# Fitting a nanobody to an ester cyclase

How does a binder grip a surface built largely from methionine, leucine, isoleucine and proline? Such side chains offer greasy area but no hydrogen bonds, so polar groups must find partners in the backbone or the scattered polar residues. That is the problem at this site on a Chloroflexota ester cyclase.

Target sequence: MSVEQNKTIVRRYLEEAVSKGSMSAIETYVSRDIVFTSPYTPQPINGIEGFKQMIGMLHTAFPDLKIHEEDALCEGNTVATRWFATGTHQGDFMGHKPSGRHFKISGQSIYRIKDGKIVEGWVNDDSLGMLQQLGIIPMSS

Starting nanobody: EVQLVESGGGLVQAGESLRLSCAASGSISNFFLSGWYRQPPGKQREGVAAIDYRGRTVYAESVKGRFAISKANAKNTVYLQMNSLRPEDTAVYYCKVITLFGSYWGQGTQVTVSS

Predicted complex (target, then binder):
Amino acid sequence: MSVEQNKTIVRRYLEEAVSKGSMSAIETYVSRDIVFTSPYTPQPINGIEGFKQMIGMLHTAFPDLKIHEEDALCEGNTVATRWFATGTHQGDFMGHKPSGRHFKISGQSIYRIKDGKIVEGWVNDDSLGMLQQLGIIPMSS
Amino acid sequence: EVQLVESGGGLVQAGESLRLSCAASGSISNFFLSGWYRQPPGKQREGVAAIDYRGRTVYAESVKGRFAISKANAKNTVYLQMNSLRPEDTAVYYCKVITLFGSYWGQGTQVTVSS
Repeated sequence: MSVEQNKTIVRRYLEEAVSKGSMSAIETYVSRDIVFTSPYTPQPINGIEGFKQMIGMLHTAFPDLKIHEEDALCEGNTVATRWFATGTHQGDFMGHKPSGRHFKISGQSIYRIKDGKIVEGWVNDDSLGMLQQLGIIPMSS
Repeated sequence: EVQLVESGGGLVQAGESLRLSCAASGSISNFFLSGWYRQPPGKQREGVAAIDYRGRTVYAESVKGRFAISKANAKNTVYLQMNSLRPEDTAVYYCKVITLFGSYWGQGTQVTVSS
């Protein structure tokens, strides 16, 4: 796969699988054997069904979730992205009833591509700041 | 389902210290975030301190510099070290944990600080 093809796969994945929460887009861009590390689960998610469950939970909580890609770099089959995410707390999130609060957090991700699909992903974002913005944990200020 | 048991509460004089413990029935490494809340007499429950799975901490302004939250993953235990206690710290203290699938509370432990 070319550098441009790999960056396009990740861009479409962020737009359709993550931001729109499309299960068919997950099937298109995510490997059945994905290993996915994110701040929302201390242990890696193994397999596409667990990945779908995580995306589903995020969209239940934040139906307007949107990932805003700002940069993408690619070397070989590895894509690195810088982004920010926005959403409104409109459904259950980790056992918390919706607050109606908005969040905006920055994040970065690294993805490995094989055979046109994401096979590994690592996400780091300001999930603690997100919980503060949503009023779930005490504010440091 | 996660079961949480607080301990270490009691009656102390102002200026003294207490250490609260929260023992969990499941692996604490699976908790996204752990925290302590308190309910003063006749008041609503309020957040005190939280620690995430990476060890990052946040504190309520009223306890910064006096309280320290920590955890021991091998013991499945979250701690709250409470130093320089004041009568206004009198409350029932609750442990709370957050996982991807929900949040869970302990039964609470009473802390009473006499003047």

Numbering runs sequentially along each chain, without an antibody scheme. Every structure and binding effect here is a computed prediction, not a measurement. Swaps are always in the nanobody, and each step is compared with the working design, the highest ranked up to then.

## F32W/R56K/G102S

What does F32W/R56K/G102S do? It ranks lower. In CDR1, W32 keeps phenylalanine's contacts with target P39, M94, S127 and L131, adding Y40 and a hydrogen bond to the P39 backbone. K56 and S102 meet the same neighbours as before, so the contacts leave the decline unexplained.

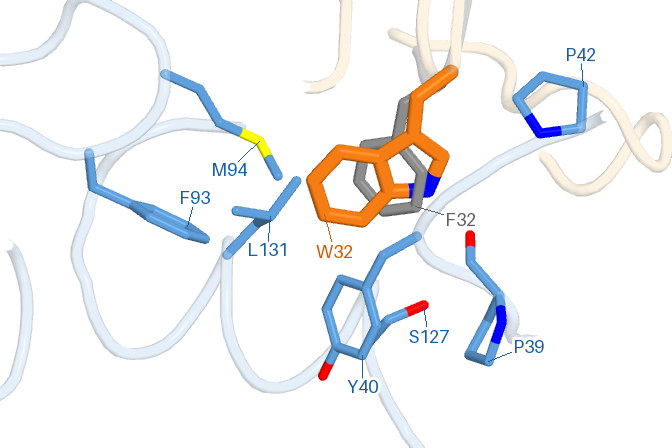
F32W near target P39, Y40 and M94, with the old side chain gray, the new one orange and target residues blue. Throughout, dashed lines are the polar contacts of just the one model drawn; only those that persist from model to model count as bonds in the text.

## L33G/R54K/T99V

How does L33G/R54K/T99V fare? It ranks far lower, with no reliable bound model. Previously L33 lay against target I137, R54 hydrogen-bonded to target N124, and T99 grazed target M94. Glycine removes a hydrophobic side chain, a plausible but unisolated cause.

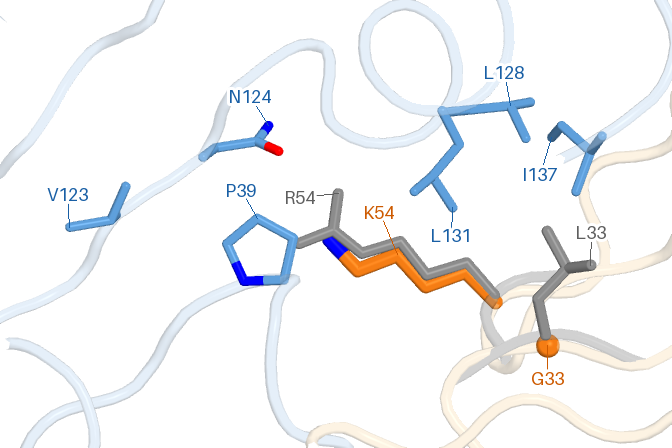
R54K and L33G near target N124 and I137.

## D52L/I98A

What follows from D52L/I98A? Predicted affinity increases, and this becomes the working design. In CDR2, L52 rests against target L128, which aspartate only brushed, probably a better chemical match. A98 gives up most of isoleucine's contact with target M94 and H96, while binder Y37 reaches that histidine and binder K96 bonds to the M94 backbone. Binder R54 loses its hydrogen bond.

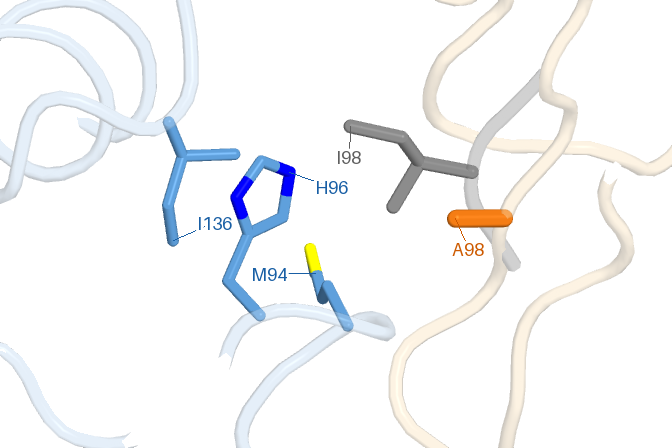
I98A beside target M94, H96 and I136.

## L52F/L100N/F101S

How is L52F/L100N/F101S judged? The calculation strongly disfavors it and cannot place it dependably. Besides enlarging L52, it turns two hydrophobic CDR3 residues polar: L100, which met target Y40, T41, M54 and F93, and F101, which met target Q53 and M54. Losing that greasy cover may be costly.

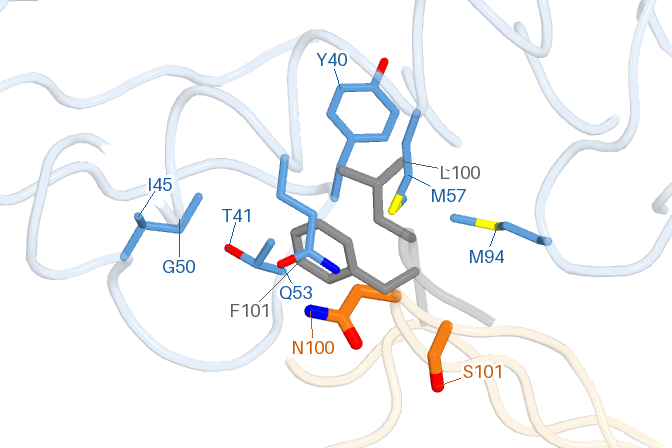
L100N and F101S near target Y40, T41, Q53 and M57.

## Y59H/A98Y

What happens with Y59H/A98Y? The design is predicted to bind more weakly. H59, like the tyrosine, only skims the target's tail. Y98 reaches target M94, H96 and I136 and bonds to the histidine, but binder K96 loses both hydrogen bonds. The new ring may compete with that lysine.

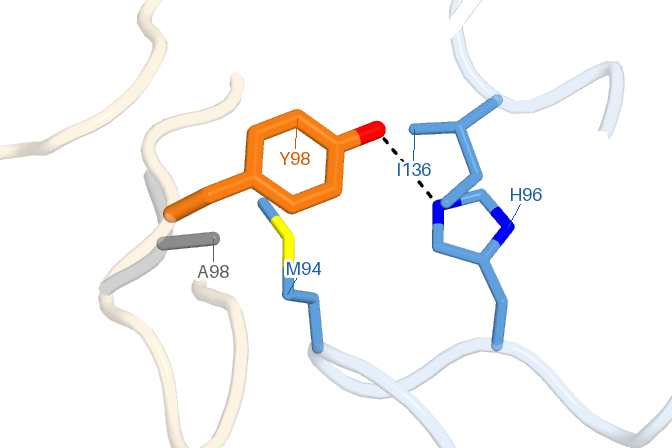
A98Y beside target M94, H96 and I136.

## F31N/L52F

Does F31N/L52F change the ranking? It stays about level. Residue 31 remains marginal at target P42, while F52 extends from target L128 to L131 and I137. The ring evidently fits, pointing to the CDR3 swaps as the likelier trouble in L52F/L100N/F101S.

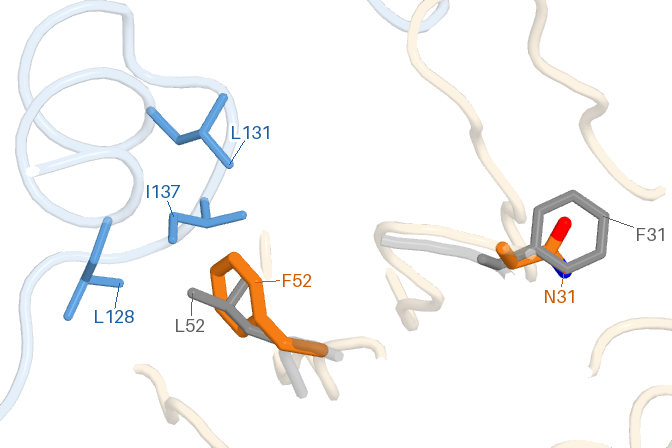
L52F and F31N, with target L128, L131 and I137.

## N30L/R54T/K96Y

Where does N30L/R54T/K96Y land? Predicted affinity is essentially unchanged. L30 forfeits a hydrogen bond to target Q43, and T54 loses arginine's faint touch on target N124. Y96 reproduces lysine's bonds to target H96 and the M94 backbone, suggesting that a positive charge is dispensable here.

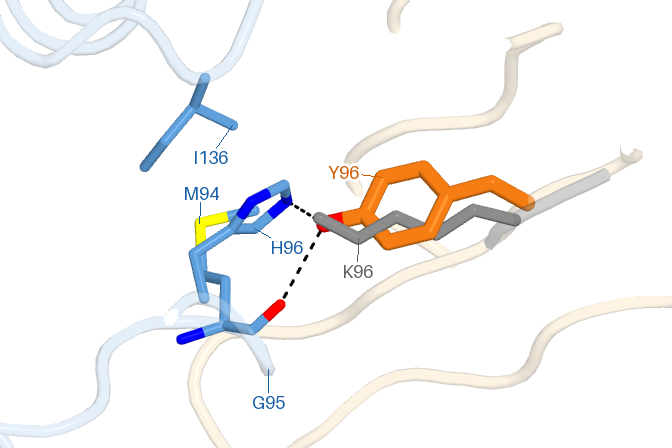
K96Y beside target M94, G95 and H96.

## L33N/Y59F/S103D

What comes of L33N/Y59F/S103D? It ranks much lower, and no trustworthy complex emerges. Y59 was peripheral, but L33 touched target I137 and S103 bonded to the target G95 backbone. Asparagine suits an isoleucine neighbour poorly, and aspartate cannot donate serine's hydrogen bond. Either might contribute.

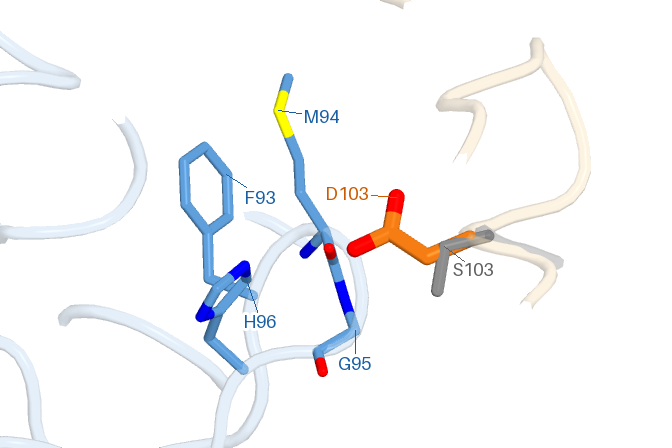
S103D near target M94, G95 and H96, with the variant laid onto the earlier design's pose.

## R54H/K96I

What is the effect of R54H/K96I? Predicted affinity decreases. Neither new residue keeps a lasting hold on the target. R54 had little to lose, whereas K96 bonded to target M94 and H96. Isoleucine's side chain cannot replace those bonds, the likelier cost.

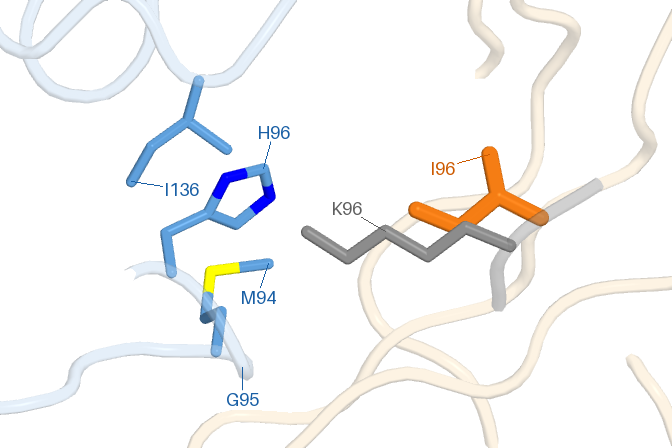
K96I beside target M94, G95 and H96.

## R54Q/K96M/L100R

How does R54Q/K96M/L100R compare? It is heavily disfavored, leaving the binding geometry uncertain. Beyond changing the lightly engaged R54, it removes K96's hydrogen-bonding amine and puts a charge where L100 met target Y40, M54 and F93. Both changes could be harmful.

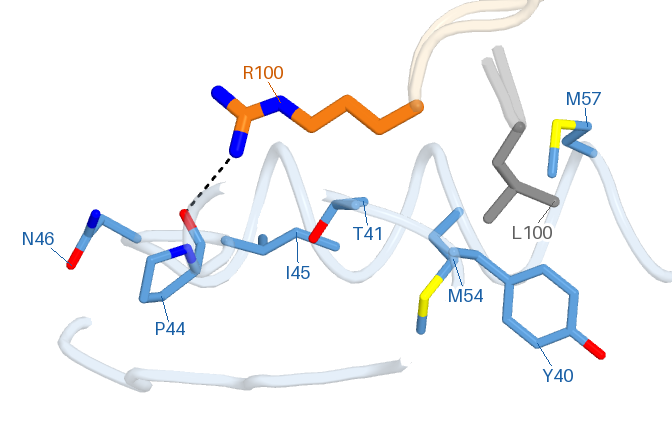
L100R near target Y40, T41, M54 and M57.

## A98Y/T99D/L100M

What about A98Y/T99D/L100M? It ranks much the same. Y98 again bonds to target H96, this time without costing binder K96 its bonds, and D99 stays marginal. M100 keeps target M54 and trades leucine's other partners for I45 and M57, so another hydrophobic chain seems acceptable.

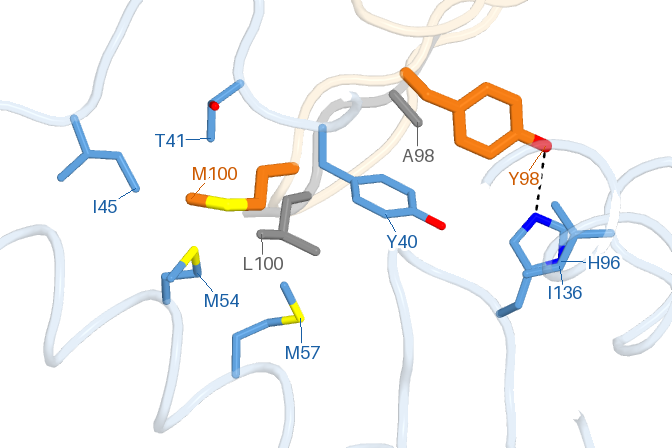
L100M and A98Y near target I45, M54, M57 and H96.

## L52D/Y53R

What does L52D/Y53R bring? The design is predicted to bind far more weakly. R53 keeps tyrosine's contact with target P42 and adds backbone hydrogen bonds at T41 and P42, but D52 largely lets go of target L128. Polar bonds apparently do not repay the lost nonpolar surface.

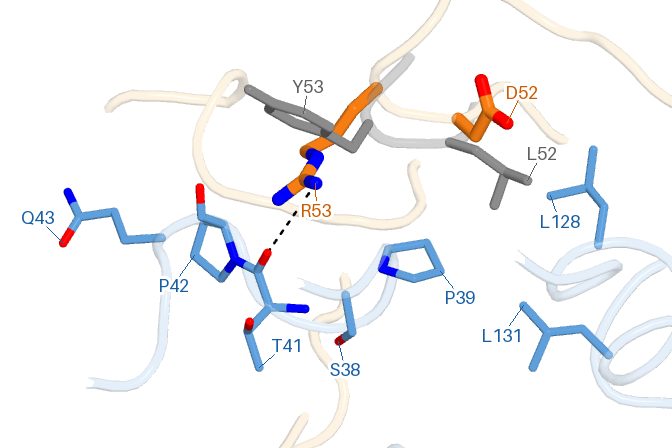
Y53R and L52D near target T41, P42 and L128.

## Y53F/L100M/F101G

How does Y53F/L100M/F101G rank? It comes out lower. F53 adds target P39 to P42, and M100 settles against target Y40, L58 and F93. G101 abandons phenylalanine's contacts with target Q53 and M54. Since methionine was tolerated before, the missing ring is a reasonable suspect.

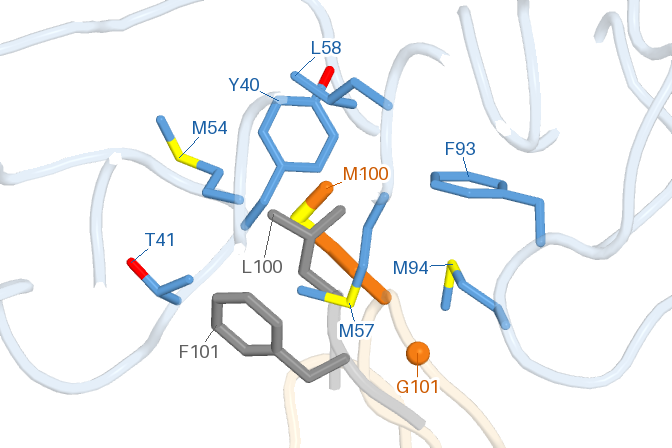
L100M and F101G near target Y40, M54, M57 and F93.

## T99N/F101Y/G102A

What results from T99N/F101Y/G102A? The calculation favors it, making it the working design. Y101 retains target Q53 and exchanges M54 for T41 and M57. A ring with a polar tip may suit this mixed patch. N99 stays marginal and A102 stays clear of the target, though either could shape the loop.

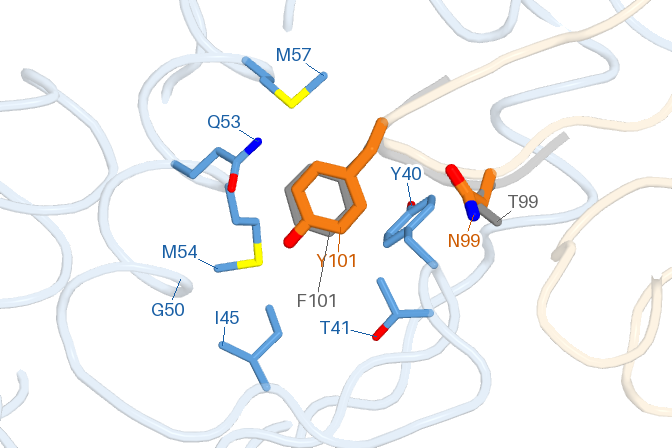
F101Y and T99N near target T41, Q53 and M57.

## A50Y/K96Y/L100F

Where does A50Y/K96Y/L100F stand? It ranks lower. Y50 keeps target I137 and adds P138 and a bond to the I136 backbone, while Y96 preserves lysine's bonds. F100 spreads from target M54 to Y40, L58 and F93. These richer contacts do not account for the drop.

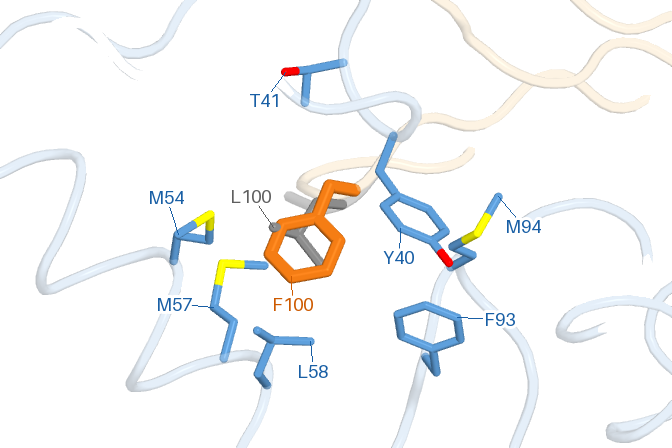
L100F near target Y40, M54, L58 and F93.

## F32K/Y53D/N99F

What does F32K/Y53D/N99F yield? Predicted affinity decreases sharply. K32 bonds to target S127 but loses P39, Y40 and L131. D53 largely leaves target P39 and P42, although F99 now reaches P42. Charges probably substitute poorly for rings on this surface.

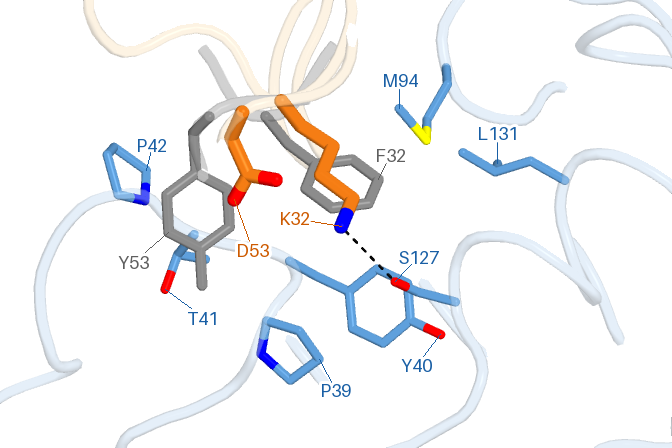
F32K and Y53D near target P39, P42, M94 and S127.

## F32K/Y101K

How does F32K/Y101K turn out? It is predicted to bind much more weakly. K32 bonds to the target P39 backbone but loses M94, S127 and L131. Of tyrosine's partners, K101 keeps only target M57. Both lysines cover less than the rings did, and may share the blame.

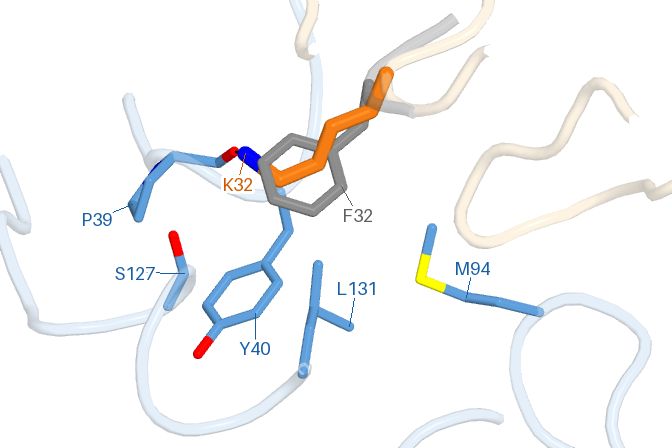
F32K among target P39, Y40, M94, S127 and L131.

## N30E/F32L/L52M

What changes with N30E/F32L/L52M? The ranking holds about steady. E30 remains peripheral, L32 keeps only target Y40 and M94, and M52 adds target L131 to L128. Staying hydrophobic seems to matter more at 32 and 52 than exact shape.

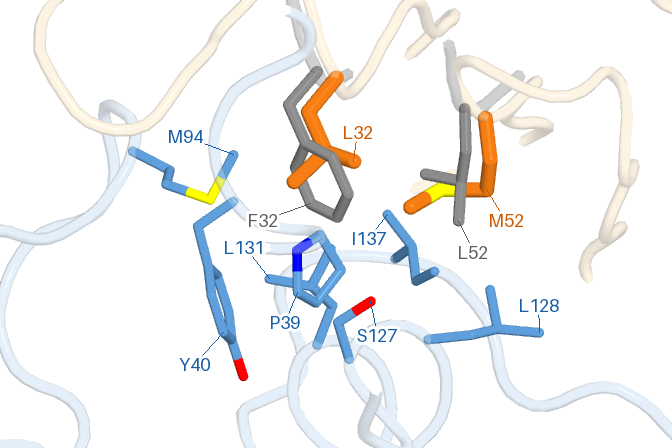
F32L and L52M near target Y40, M94, L128 and L131.

## What does this target want from a binder?

The best design carries D52L/I98A and T99N/F101Y/G102A. It ranks far above the start, with moderate confidence in its modelled interface.

Its sequence: EVQLVESGGGLVQAGESLRLSCAASGSISNFFLSGWYRQPPGKQREGVAAILYRGRTVYAESVKGRFAISKANAKNTVYLQMNSLRPEDTAVYYCKVANLYASYWGQGTQVTVSS

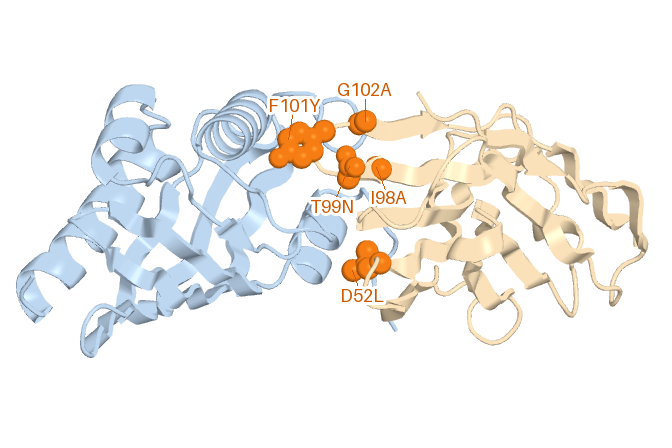
The whole final complex, with the target pale blue, the binder pale orange and side chains that differ from the start as orange spheres.

The predictions favor hydrophobic cover at several binder positions: phenylalanine or leucine at 32 against target Y40 and M94, leucine at 33 against I137, and leucine, methionine or phenylalanine at 52 against L128. They also favor a ring at 53 beside target P39 and P42, leucine or methionine at 100 near M54, and tyrosine at 101 across T41, Q53 and M57.

The favored polar contacts gather at target M94, G95 and H96, served by lysine or tyrosine at binder 96 and serine at 103. Alanine suffices at 98, and framework Y37 bonds to the target I136 backbone.

The calculation disfavors designs that put charged, small polar or glycine residues at the hydrophobic positions, or remove the hydrogen bonding at 96. Extra bulk and added contacts bring no dependable predicted gain. Because swaps come in groups, each single-position preference remains an inference.